# Substitutions in a minibinder against Amycolatopsis archease

The target is archease from Amycolatopsis, and the sequence used may represent one domain of the protein.

Target sequence: MGRSGQGPVLKQNARGARRVVHDADLRIEAWGPTREACLAEAVRALVESFVRARPTGVCAAWWFEAGGSTGGSVLVALLDGVVAMMRTRSRIPVTVEGVVVDGSMVGLRCQITDLGAVIPAGAIPKGVSRREVRCERTERGWRCAARIDV

The starting design is a minibinder of 92 residues: MRLLKKVKLEKTPRLLKVKRDLKKYGGKAAIPVEVNGKRLIVYVDLNKEEIEIFPSNGMEGAEVTDEEVEEIKEKILDRLEKIAEVLKKEDQ

Modelled complex:
Amino acid sequence: MGRSGQGPVLKQNARGARRVVHDADLRIEAWGPTREACLAEAVRALVESFVRARPTGVCAAWWFEAGGSTGGSVLVALLDGVVAMMRTRSRIPVTVEGVVVDGSMVGLRCQITDLGAVIPAGAIPKGVSRREVRCERTERGWRCAARIDV
Amino acid sequence: MRLLKKVKLEKTPRLLKVKRDLKKYGGKAAIPVEVNGKRLIVYVDLNKEEIEIFPSNGMEGAEVTDEEVEEIKEKILDRLEKIAEVLKKEDQ
Repeated sequence: MGRSGQGPVLKQNARGARRVVHDADLRIEAWGPTREACLAEAVRALVESFVRARPTGVCAAWWFEAGGSTGGSVLVALLDGVVAMMRTRSRIPVTVEGVVVDGSMVGLRCQITDLGAVIPAGAIPKGVSRREVRCERTERGWRCAARIDV
Repeated sequence: MRLLKKVKLEKTPRLLKVKRDLKKYGGKAAIPVEVNGKRLIVYVDLNKEEIEIFPSNGMEGAEVTDEEVEEIKEKILDRLEKIAEVLKKEDQ
């Protein structure tokens, strides 16, 4: 059951994400106490926007990594990689944990399942916009945002 | 998004070591690689000792030469060794 992440998420959550539909595209916003946690939340939000029910089937462990020259470019690379996995491998992450690799690389430890094993809420996204991308430190941790082309 | 190359990795002591080290972590990875300005995504399956090379988003017209494939294979082995180090450290 998909609910927009409004109102009820009262200021106590150290990590989280929300999704906003705008002009037939999807905007994802995420936050966390560390950069890798924030990025993991963004990936989780992307997946949850296209899955009606959390999958409970058999999963396989995958490593997924991305890098970039800016925080925004790393976010785009991660989300693009997830979209590519869905489109080219028919796979979707069901759990995601962010891991520091080095200064320019972030890794995700994922449990991945077959896309056919999930109950979809919509079409697979086409891509991630390179505009309106942010991933930045805040007073209380990290915050990021991206626009998903659906 | 189209498959550019599907390539077997040479069964060397180096490959066998990363295969052993990454077995309990699934032996599968998606790794971005850049070669000659081309952004690619490489899907690794160590259980099959294979990689599959795809263009990243925005690189739909890219092609890879045999020389570039060899460079990609080396980059992938380098990354797998680093990933093994990272995952072992995380488990401690």

The site on the target comprises an exposed strand (A61 to A66), an adjacent helix (V76 to R89) and further strand residues between E97 and R109. The binder pairs its strand 2 with the exposed strand, turns strands 3 and 4 toward the helix, and lays its helix 2 across the target's sheet. All structures and binding outcomes here come from computational prediction, and none is measured experimentally.

## The paired strand

The first variant combines M1H, L16E and A30T. Binder M1 rests on target T88, L16 in helix 1 has no stable target contact, and A30 makes backbone hydrogen bonds with target W63 and E65 while touching F64. With these substitutions, binding is predicted to strengthen. T30 keeps the pairing and adds a hydrogen bond to target W62, H1 stays on T88, and E16 remains out of contact. Threonine suits a strand and may explain the gain, although it is not tested alone. This variant becomes the current lead.

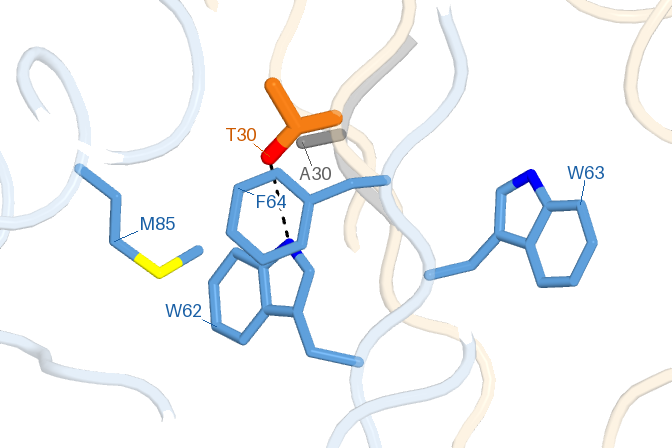
A30T with target W62, W63, F64 and M85, colored as in all close-ups: old side chain gray, new side chain orange, target residues blue. Only one of the repeated predictions is pictured each time, with dashes for its possible hydrogen bonds; a bond that most other predictions lack is treated as absent in the text.

## Helix 2 and the target's sheet

L87E replaces a leucine in binder helix 2 that lies against target W63. The variant's predicted affinity sinks below that of the current lead. E87 still touches W63 and forms a salt bridge with target R109, but binder D91 loses its own bridge to that arginine. The likely result is a mere exchange of salt bridges, at the cost of putting a carboxylate against an aromatic ring.

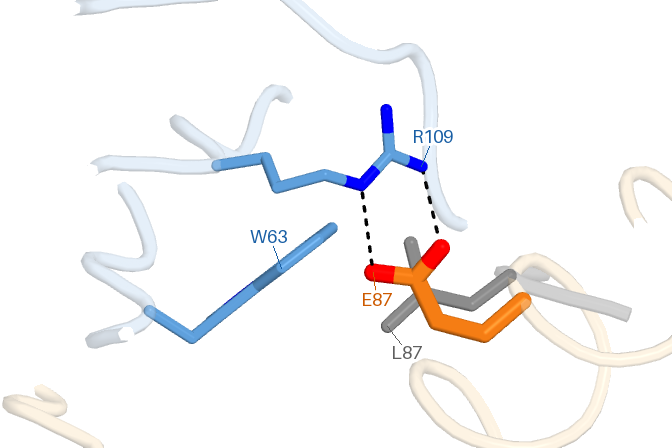
L87E with target W63 and R109.

E90K reverses the charge of a helix 2 residue that touches target V99 and sits near the like-charged E97. The substitution renders the binder neither more nor less potent in the prediction. K90 keeps the V99 contact and forms a salt bridge with E97. Such a pair may be worth little if water competes for both charges.

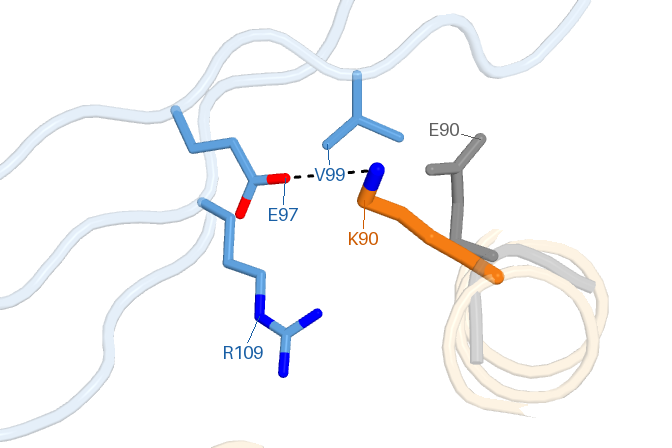
E90K with target E97, V99 and R109.

E90D shortens the same glutamate beside target V99 and E97. Put simply, the binder is expected to stick about as tightly as before. D90 leaves V99, stays near E97 and bridges to target R109. Position 90 appears tolerant of either charge, and neither substitution is carried forward.

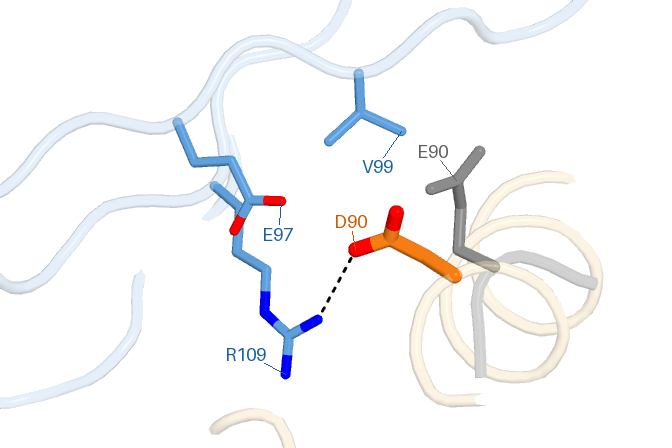
E90D with target E97, V99 and R109.

## Helix 2 and the binder's sheet

F54S and L87V shrink two binder residues: F54 in strand 4, which contacts target T88, and L87, on target W63. When both are applied, modelled binding weakens greatly. S54 has no lasting contact, and V87 only grazes target W63 and R109. Lost nonpolar contact is a plausible cause, and valine is also less suited to a helix than leucine, but the two effects cannot be separated.

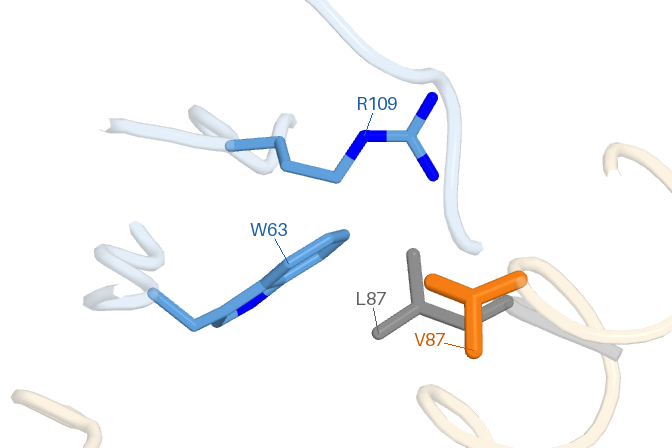
L87V with target W63 and R109.

The next variant carries N57D, I83Y and L87E. Binder loop residue N57 only brushes target D80, V128 and R130, while I83 in helix 2 lies on target W63 and E65, and L87 on W63. Predicted affinity falls far below that of the current lead. Y83 hydrogen bonds to W63 and E65 and reaches target V101, but E87 loses stable contact and D57 remains marginal. Because L87E alone costs less, the bulky tyrosine or the added acid near D80 probably contributes.

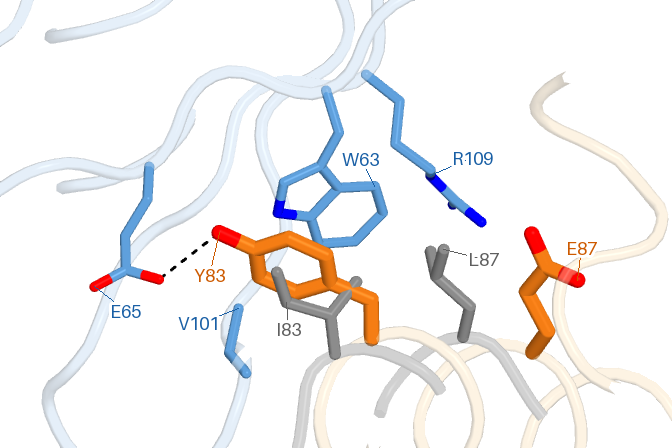
I83Y and L87E with target W63, E65, V101 and R109.

R39Q, E52F and L87F are tested together. Binder R39 in strand 3 is near the like-charged target R130, E52 in strand 4 bridges to target R89, and L87 touches W63. The combination renders the binder much less potent by prediction. Q39 makes no stable contact, F52 trades the salt bridge for packing against R89, and F87 meets target W63 and R109. Binder R79 also loses its bridge to target D102. The added aromatic contacts may not repay the lost charge pairs.

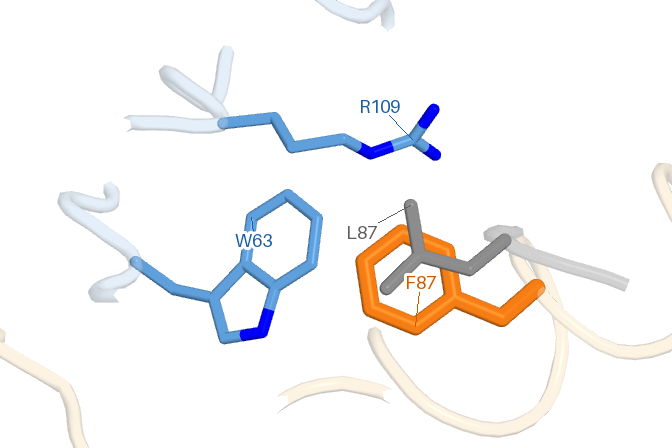
L87F with target W63 and R109.

Y43N is paired with L87I, again at the W63 contact. Binder Y43 in strand 3 lies against target M85 and R89 and hydrogen bonds to T88 and the backbone of A84 and M85. This binder is expected to hold the target less tightly. I87 retains contact with W63, whereas N43 scarcely reaches T88 and R89. Removing the ring from the target helix is the more evident explanation, though it is not isolated.

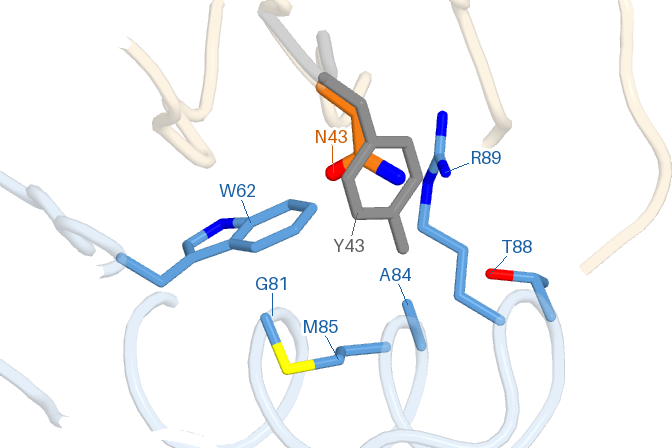
Y43N with target W62, G81, A84, M85, T88 and R89.

Y25M, A29P and V86N alter three binder elements. Y25 in helix 1 skims target A61 and R109, A29 in strand 2 touches W63, and V86 in helix 2 rests on V101. With all three applied, predicted binding weakens sharply. M25 gains contact with W63, P29 nearly loses it, and N86 stays on V101 and hydrogen bonds to its backbone. Proline may distort the paired strand, and asparagine may be a poor partner for a valine side chain.

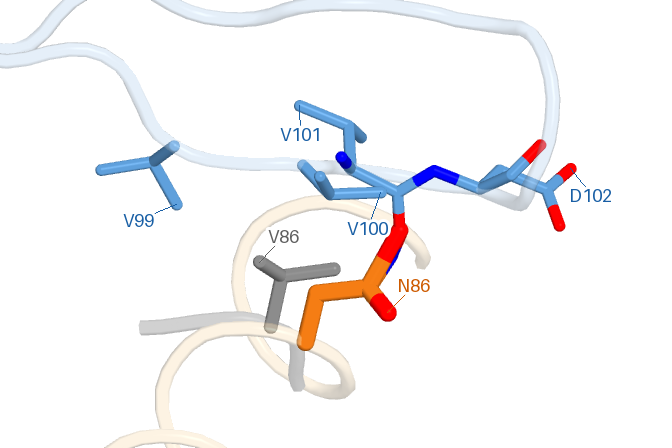
V86N with target V99, V100, V101 and D102.

R79K changes a helix 2 arginine that bridges to target E65 and D102 and lies against M105. The variant's computed affinity drops below that of the current lead. K79 engages only E65, and binder K82 takes up the bridge to D102. Positive charge alone is apparently insufficient, probably because the longer, forked arginine can span both acids while covering the methionine.

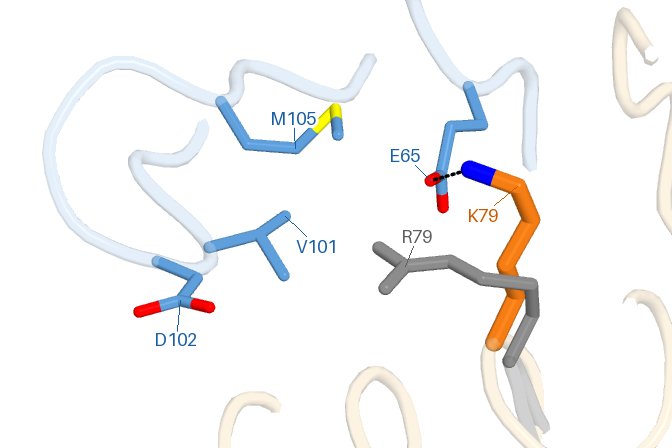
R79K with target E65, V101, D102 and M105.

F54H puts a more polar ring in place of the binder phenylalanine on target T88. It leaves predicted potency essentially unchanged and is not adopted. H54 gives up T88 and only lightly touches R89. The T88 contact therefore seems dispensable, at least while a ring occupies this position.

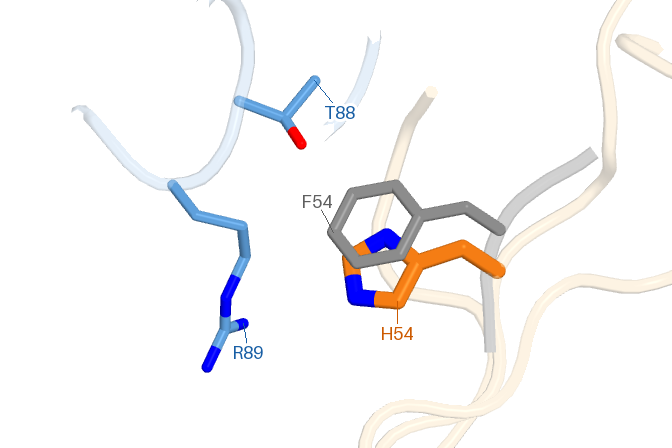
F54H with target T88 and R89.

## The strand edge and the target helix

P32V and I83R are introduced together. Binder P32 in strand 2 touches target E65 and A66, and I83 touches W63 and E65. The pair is predicted to make the binder stick more tightly. V32 forms a backbone hydrogen bond with E65 and fits against target A66 and A77. R83 stays on W63, while binder L87 loses that contact in this model. Valine supplies the backbone NH that proline lacks, so extended strand pairing is a likely reason, although arginine may contribute. Both substitutions enter the current lead.

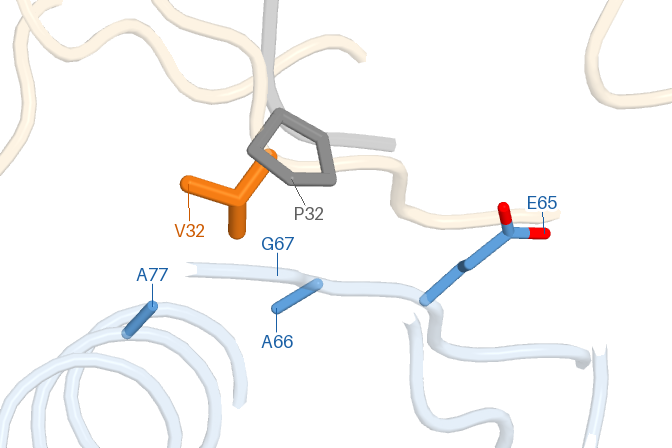
P32V with target E65, A66, G67 and A77.

Y43F removes the hydroxyl from the binder tyrosine, which hydrogen bonds to target T88 and the backbone of A84 and M85, and touches R89. When it is applied, binding is expected to strengthen. F43 lies against all of these residues, and binder T30 and I41 gain contacts with target G81, with I41 also meeting D80. A nonpolar ring probably seats better on this helix, whose backbone already has hydrogen bond partners of its own. Y43F joins the current lead.

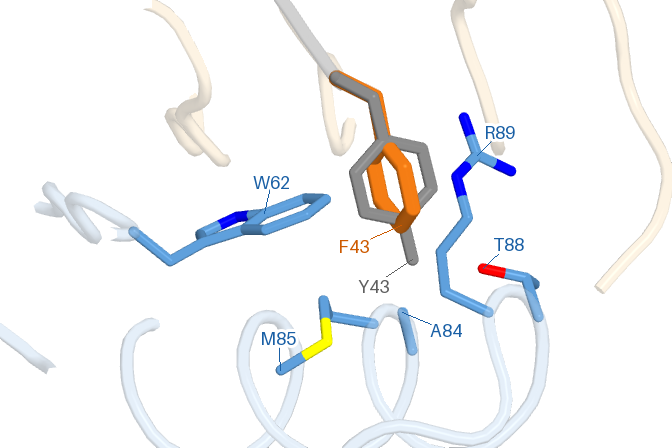
Y43F with target W62, A84, M85, T88 and R89.

The next variant combines A29V, R39V and I41G. Binder A29 touches target W63. In strand 3, R39 now touches target A77 and bridges to D80, and I41 covers D80, G81 and A84. Modelled affinity falls far below that of the current lead. V29 keeps its contact, but V39 and G41 lose theirs. Uncovering the target helix probably accounts for much of the loss, and glycine may also loosen the strand.

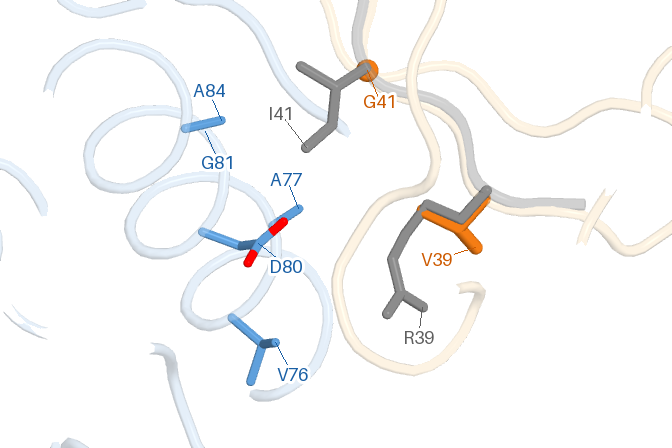
R39V and I41G with target V76, A77, D80, G81 and A84.

V32N, E52W and L87Y replace the binder valine on target E65, A66 and A77, the glutamate bridging to R89, and the leucine on W63. Together they render the binder less potent in the prediction. N32 preserves the valine's contacts, W52 lies against R89 without a salt bridge, and Y87 touches target R109 instead of W63. Binder R39 also loses its bridge to D80. The lost charge pairs and a polar amide beside two alanines may all contribute.

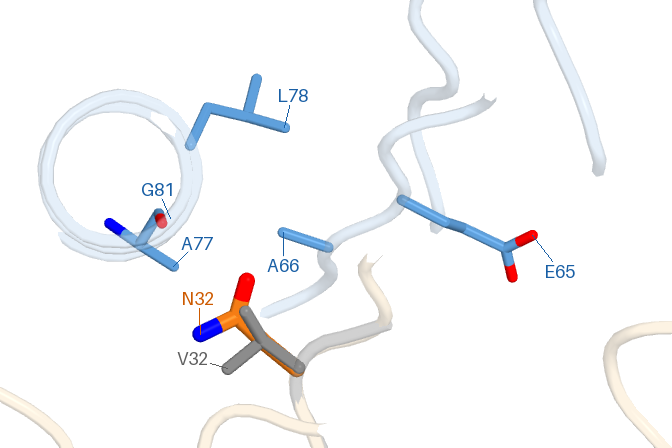
V32N with target E65, A66, A77, L78 and G81.

H1Y, N57R and R83I change two binder loop residues and restore the original isoleucine. H1 now touches target A84, N57 hydrogen bonds to the backbone of V128, and R83 lies on W63. The binder is expected to stick about as well as before, so the current lead stands. Y1 meets target D80, V83 and A84. R57 keeps the V128 bond and adds others, including a salt bridge with target D149, and I83 touches W63 and E65. The extra contacts do not explain the level result, and opposing effects may cancel.

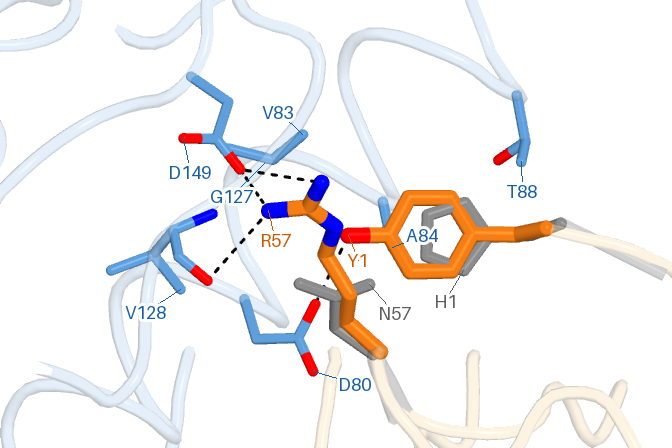
N57R and H1Y with target D80, V83, A84, T88, G127, V128 and D149.

## The resulting design

The best design carries M1H, L16E, A30T, P32V, Y43F and I83R. It is predicted to bind far better than the starting design, with a confidently modelled interface.

Final sequence: HRLLKKVKLEKTPRLEKVKRDLKKYGGKATIVVEVNGKRLIVFVDLNKEEIEIFPSNGMEGAEVTDEEVEEIKEKILDRLEKRAEVLKKEDQ

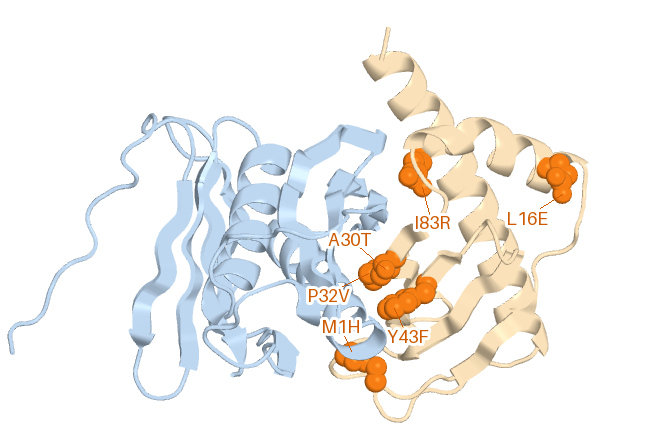
The final complex, with the target pale blue, the binder pale orange and side chains that differ from the start as orange spheres.

## What the target wants

The predictions favor a binder strand paired with target W63 and E65 along binder positions 28 to 32. Threonine at 30 and valine at 32 suit this strand, although both arrive with other substitutions. Proline here is best avoided.

Against the target helix, the predictions favor phenylalanine over tyrosine at binder position 43, a preference tested in isolation. Combined variants suggest keeping a sizeable nonpolar side chain at 41, arginine at 39 for target D80, and glutamate at 52 for target R89.

On binder helix 2, arginine is favored over lysine at 79, facing target E65, D102 and M105. Valine at 86 and leucine at 87 provide nonpolar partners for target V101 and W63. Every variant replacing L87 is predicted to bind less well, though only glutamate is tested alone. Position 90 accepts either charge, and 54 accepts histidine. Overall, the predictions argue against shrinking the side chains that cover the target helix, or giving up nonpolar fit simply to add a hydrogen bond or salt bridge.